An arginine on a target strand, salt-bridged to an aspartate of the binder's helix, marked this site on a CheW-like domain-containing protein from Lentisphaerota. The binder was a 75-residue minibinder. All structures and outcomes were computed, with effects on binding predicted from modelled interfaces rather than measured.

Target sequence: MLLLTFRAGSQDYAINTRNVLEVIPIVEVRKLPGTPDYVRGVLNYRGRLVPVVDITWMIAGRASMEHLSSRIILVRYPEKDDSGNVLGLLVEHATSTVDRKTETFAASGVDTPGMPWMGKISVDGESSIQIVKIEDLLADELKTLLFAAPAGKSL

Starting binder: NNVAEVEDDDEKITIFLEKDKNGNYILRIVERDKKTGEVWEYIEPLKKATPEEAKEQLKRKKEDQKMMLRIRKQQ

The predicted pose of the binder on its target:
């Protein structure tokens, strides 16, 4: 399984690269009024309006710092109907891929209420990587809000 | 100095570090599909940056594009 790794706080996280479209540097985004604080705003990606969520905020309760290593990971949001919606994931240290065999993965053993996006953990020696489930990042009402704003509005 | 390239059997990506009309740094990315000959061009504006920070962003964009070539082959 090819994973894209990043850090939040003191831990390593990763997403499955299956739905990754692009990795771009942190860019200016337009704030969306009436969204939760972890919604950073929207950006224009190749003529599309793409909402951006701050993964550091969702995990650690603080805004991502604007480091040179900070990235926005553009993903095709996995939905049953394959709607083609694109989401930007703001992270502080996304820079590498790693291949991990399925047998290295286990359930976390710790229930994290309010974080349904926390998946399995891959352990390799003394290091561990927590999988983030992209499909569980957004509540249904937030999906409706973020993906109902087509390109060409006020970007 | 202000150019980076990455390439595999399917595509070539050239990245230019440039300044816009206001003196702000941008990355201009040119993607060539080797099978069709199609060329796509994109502009990524950088946050306000020193010359040294802009060159570092070029280097990191090269590594990001190497990673994306690997990811696209797996997809």
């Amino acid at each position: 399984m090819l994973l894209l790794t990043f850090r939040a706080g003191s831990q390593d996280y990763a997403i499955n690269t299956r739905n990754v479209l692009e990795v771009i540097p942190i860019v200016e985004v337009r704030k969306l009024p009436g969204t939760p604080d972890y919604v950073r705003g929207v950006l224009n990606y190749r003529g599309r309006l793409v909402p951006v969520v701050d993964i550091t905020w969702m995990i650690a309760g603080r805004a991502s710092m604007e480091h040179l290593s900070s990235r926005i990971i553009l993903v095709r949001y996995p939905e049953k109907d394959d709607s083609g919606n694109v989401l930007g994931l703001l992270v502080e240290h996304a820079t590498s891929t790693v291949d991990r065999k399925t047998e290295t993965f286990a359930a976390s053993g710790v229930d994290t209420p309010g974080m349904p996006w926390m998946g399995k953990i891959s352990v390799d020696g003394e290091s561990s990587i927590q999988i983030v489930k992209i499909e569980d990042l957004l509540a249904d009402e937030l999906k409706t809000l973020l993906f109902a704003a087509p390109a060409g509005k006020s970007l | 100095n202000n150019v980076a390239e990455v390439e595999d059997d399917d595509e070539k990506i050239t990245i230019f570090l440039e300044k816009d009309k206001n003196g702000n740094y941008i990355l201009r990315i040119v993607e060539r599909d080797k099978k069709t000959g199609e060329v796509w061009e994109y502009i990524e504006p950088l946050k306000k940056a020193t010359p040294e920070e802009a060159k570092e962003q070029l280097k990191r964009k090269k590594e990001d594009q190497k990673m994306m070539l690997r990811i696209r082959k797996q997809q």

That arginine was target R71, and its partner was binder D64. The binder's helix ran from target L68, past E22 and V23, to T17 and L2, while its strands met target R46.

## I71H/Q74L

The helix substitutions I71H/Q74L ranked far lower than the starting design. Binder I71 had packed against target T17, V20 and T97, and Q74 against target L2. A polar ring may have suited the isoleucine's niche poorly, but the variant could not be docked reliably, and neither change was isolated.

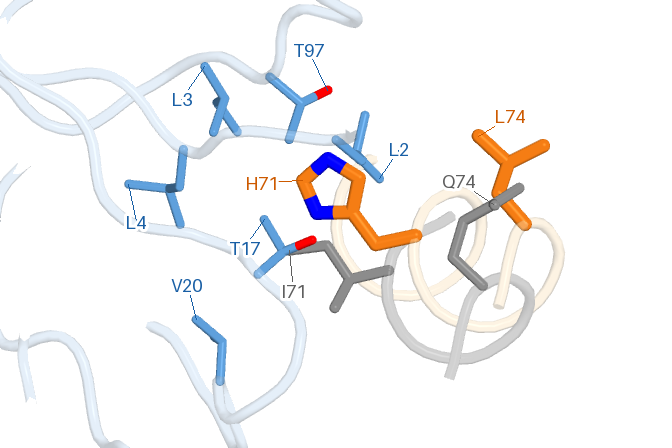
I71H/Q74L laid onto the earlier pose near target L2, T17, V20 and T97, with old side chains gray, new ones orange and target residues blue. The close-ups each come from a single predicted structure, whose polar contacts are dashed; the description keeps to bonds found in a majority of the models.

## K61R/R72V

K61R/R72V, also in the helix, was predicted to be severely damaging. Binder K61 had only grazed target E22, V23 and I24, whereas R72 had formed a salt bridge with E22. Valine could not replace that charge pair, a possible cause, though no dependable pose emerged.

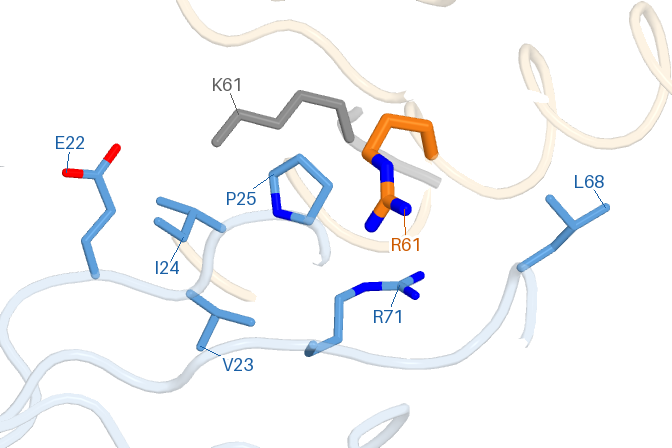
K61R beside target E22, V23, I24 and P25.

## D64S

D64S alone ranked far lower. The helix aspartate had packed against target R71 and paired with its charge. Serine is shorter and neutral, and the lack of a credible pose suggested that this pairing helped anchor the helix.

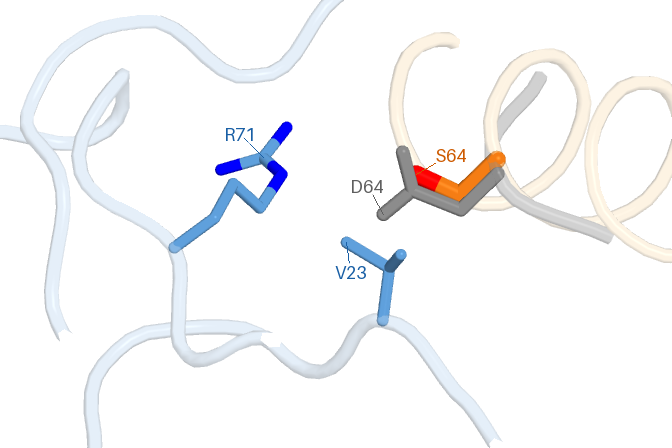
D64S with target V23 and R71.

## E31A/M68E

Combining a strand and a helix substitution, E31A/M68E was predicted to be very damaging. Binder E31 had bridged to target R46, despite lying near the like-charged E22, and M68 had covered target V20 and E22. The placement became uncertain, perhaps because one salt bridge was removed and a new acid introduced beside E22.

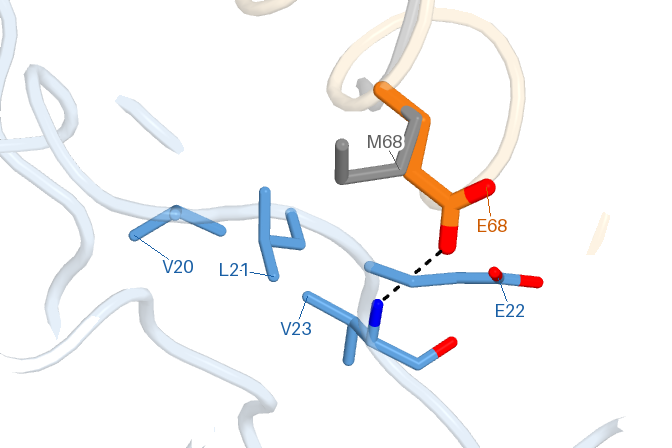
M68E near target V20, E22 and V23.

## D64E/M68E

D64E/M68E also fell far below the starting design. Glutamate kept the charge that had paired binder D64 with target R71, but lengthened its reach, and no reliable pose resulted. The recurrence of M68E cast suspicion on an acid facing target E22, without clearing D64E.

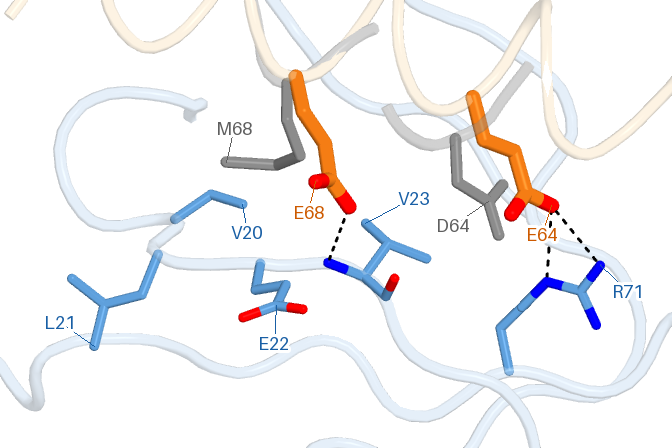
D64E/M68E with target V20, E22 and R71.

## K47L

The loop substitution K47L ranked higher and became the current lead. Lysine had formed a salt bridge with target E66, while leucine packed against target I26 and V27. Covering these nonpolar side chains was apparently worth more than the charge pair.

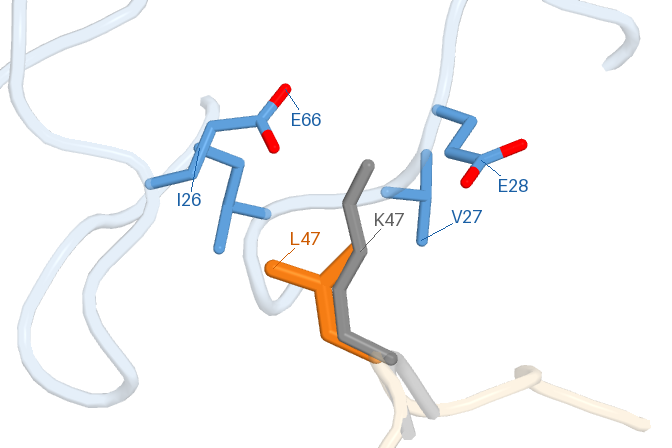
K47L among target I26, V27, E28 and E66.

## Q65H/M67A

Against the new lead, Q65H/M67A ranked much lower. In the helix, Q65 had hydrogen-bonded to target E22, and M67 had spanned target L4, V23, S96 and T97. Histidine found no consistent partner and alanine merely brushed T97. Losing the methionine's broad packing seemed the likelier cause, although both changes could have contributed.

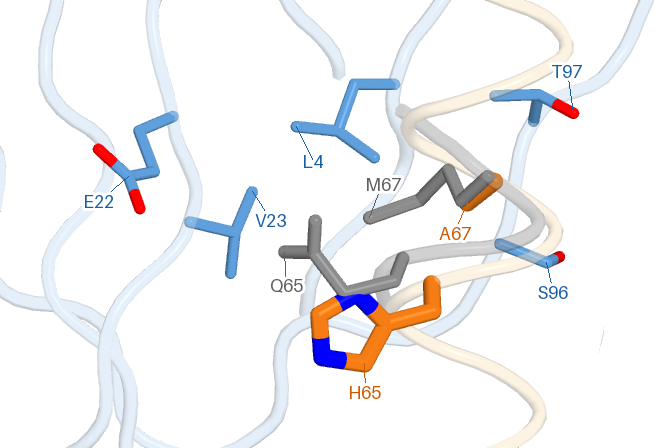
Q65H/M67A with target L4, E22, V23, S96 and T97.

## R60I

R60I was predicted to be advantageous and was carried forward. The helix arginine had packed against target S69 and R71, putting two positive charges close together. Isoleucine kept both contacts, presumably without the repulsion. Binder L47 also reached target E28, and binder E56 met target L68.

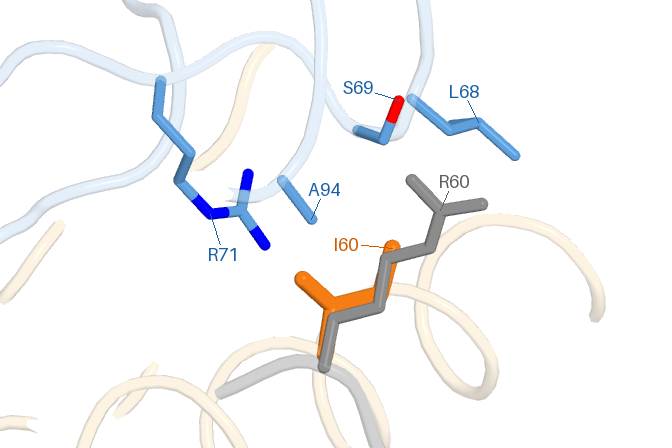
R60I beside target L68, S69 and R71.

## M68F

A large drop in rank followed M68F. Methionine had lain against target V20 and E22, but with phenylalanine the complex could not be modelled convincingly. The rigid ring was probably too bulky for this spot under the helix.

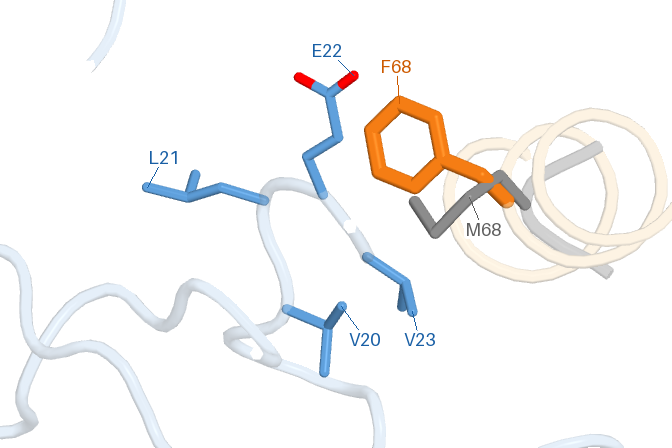
M68F facing target V20, E22 and V23.

## Q65L/Q74Y

Q65L/Q74Y ranked lower than the current lead. Leucine gave up binder Q65's hydrogen bond to target E22, while tyrosine kept the contact with target L2 and added packing and a hydrogen bond to D99. Binder K61 and R72 gained salt bridges to E22, but Q57 lost its hydrogen bond to target R71, and binder L46 left target P25. The gains apparently failed to cover the losses.

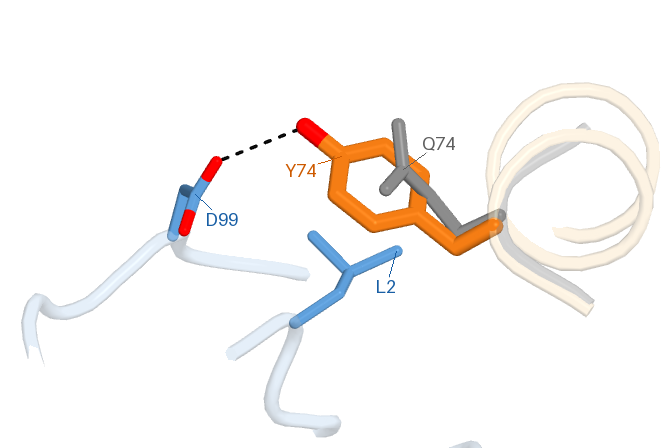
Q74Y with target L2 and D99.

## K61H/Q74H

K61H/Q74H was predicted to be advantageous, making it the current lead. Binder K61, by then hydrogen-bonded to the backbone of target V23, became a histidine packed against target P25. H74 still rested on target L2, and binder R72 bridged to target E22. A ring against proline is a plausible gain, but neither histidine was tried alone.

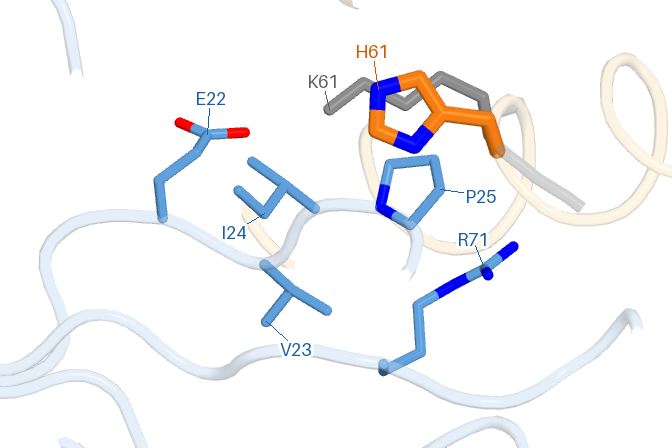
K61H near target V23, I24 and P25.

## E44D/I71L

Though chemically conservative, E44D/I71L ranked far lower, and the binder shifted. Its strand residue 44 moved from target I24 to P25, while L71 kept target T17 but lost V20 and T97. Binder L47 also left target I26. Isoleucine's branching close to the backbone may have fitted better, though the shortened acid could also have been responsible.

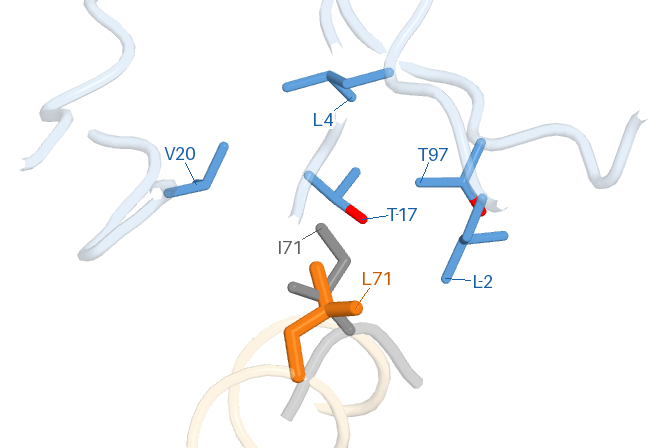
I71L with target T17, V20 and T97.

## W40D/M68V

W40D/M68V ranked higher and replaced the current lead. On a binder strand, W40 had made no lasting contact, whereas aspartate formed a salt bridge with target R46. V68 packed against target E22 and V23 instead of V20 and E22, and its compact, neutral side chain may have fitted where glutamate and phenylalanine had not. Binder Q65 lost its hydrogen bond to E22. Either substitution could have supplied the gain.

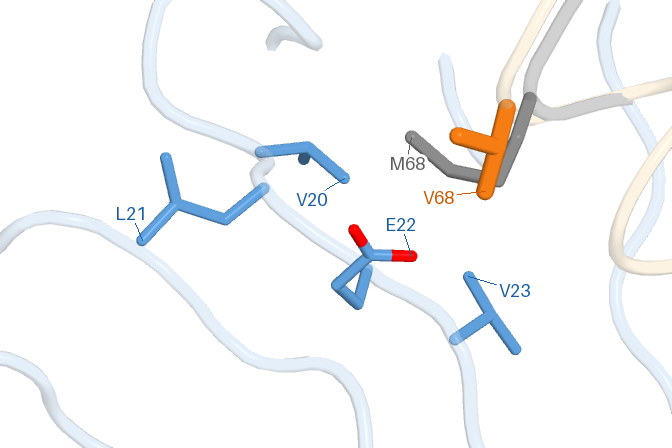
M68V against target V20, E22 and V23.

## Y42E

Y42E was predicted to be strongly damaging. The strand tyrosine had packed against target R46, and glutamate kept that contact while adding a salt bridge. Elsewhere, binder L47 lost target V27 and M67 lost target T95. Perhaps the flat ring supported the arginine better than another acid beside binder D40 and E31.

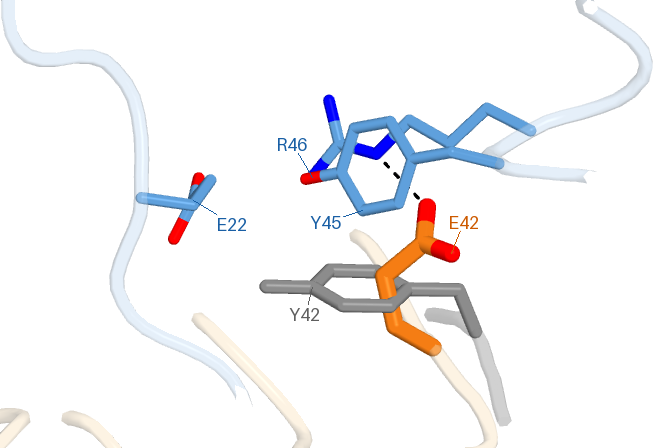
Y42E near target E22, Y45 and R46.

## E53R

The charge reversal E53R ranked far below the current lead. Both side chains packed against target L68, so the local contact explained little. Farther along the helix, binder Q57 lost its hydrogen bond to target R71, and I60 lost S69 and R71. Those losses may have outweighed gains by binder K48 and M67.

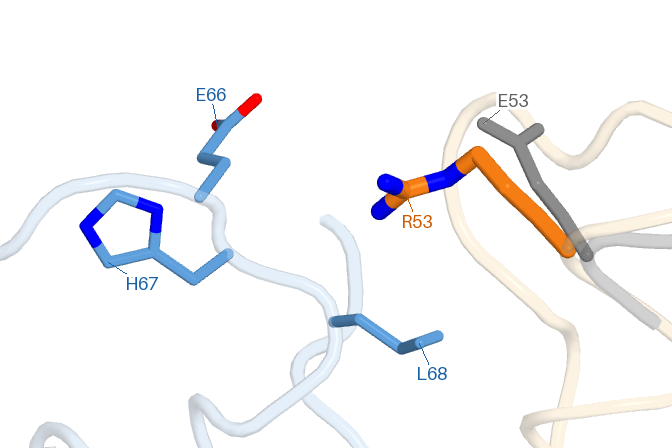
E53R with target E66, H67 and L68.

## I71T

I71T was predicted to be tolerated, leaving the rank about the same, and was not kept. Threonine held target T17 and V20 but lost T97, whose backbone gained a hydrogen bond from binder R70. Threonine branches like isoleucine, which supported the idea that shape mattered here.

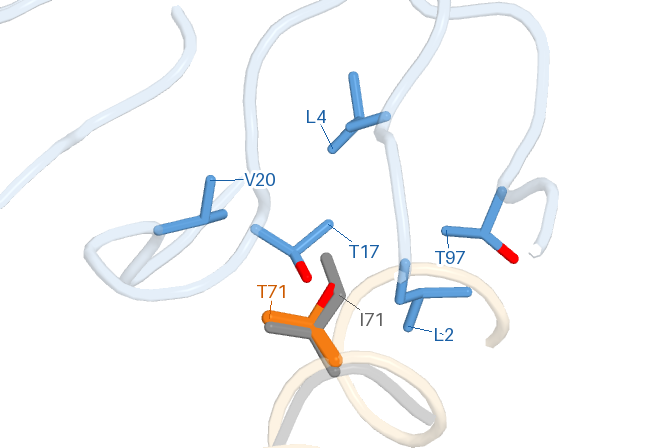
I71T among target T17, V20 and T97.

## R70K

R70K ranked about level with the current lead, which was retained. Lysine preserved the helix arginine's packing against target L2 and its hydrogen bond to T97, losing only the packing against T97. Either long, basic side chain seemed adequate.

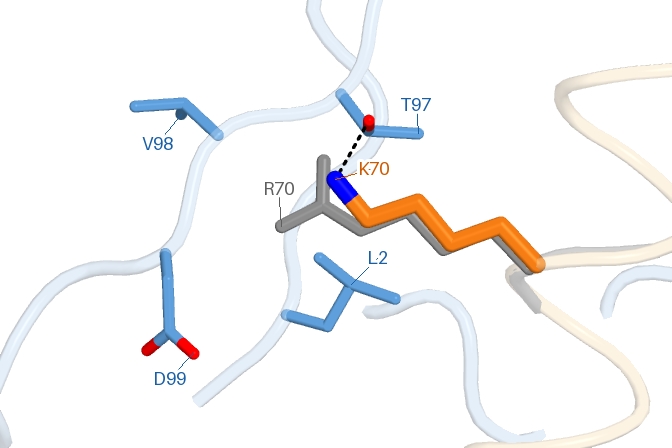
R70K beside target L2, T97 and D99.

## The resulting design

The best design carried W40D/K47L/R60I/K61H/M68V/Q74H. It ranked far higher than the start and had a confidently predicted interface.

Final binder: NNVAEVEDDDEKITIFLEKDKNGNYILRIVERDKKTGEVDEYIEPLLKATPEEAKEQLKIHKEDQKMVLRIRKHQ

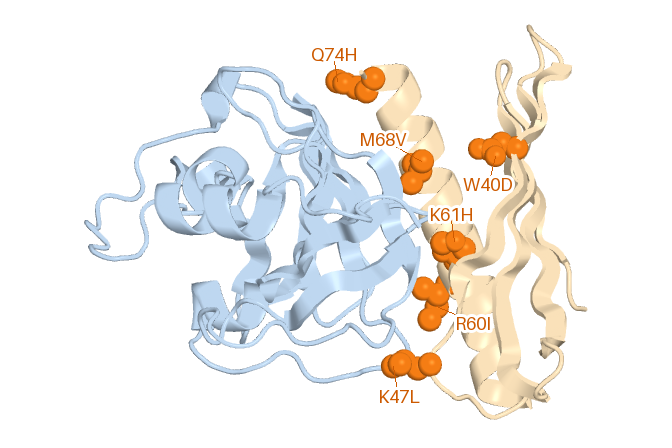
The whole final complex, with the target pale blue, the binder pale orange and side chains that differ from the start as orange spheres.

## What the target wanted

Along the binder's helix, the predictions favored aspartate at 64 against target R71, nonpolar isoleucine at 60 beside it, and glutamate rather than arginine at 53. They also favored methionine at 67 over target T95 to T97, isoleucine or threonine at 71 against target T17 and V20, and arginine or lysine at 70. Outside the helix, they preferred leucine at 47 on target I26 and V27, and tyrosine at 42 against target R46. Histidines at 61 and 74, aspartate at 40 and valine at 68 were favored only as pairs.

The clearest things to avoid were serine at 64, phenylalanine at 68, glutamate at 42 and arginine at 53. Glutamate at 68, alanine at 67, valine at 72, and histidine or leucine at 71 were suspect, but appeared only in double variants. Overall, the modelled interface favored closely fitting side chains around a few well-placed charges, and an extra salt bridge was no guarantee of a higher rank.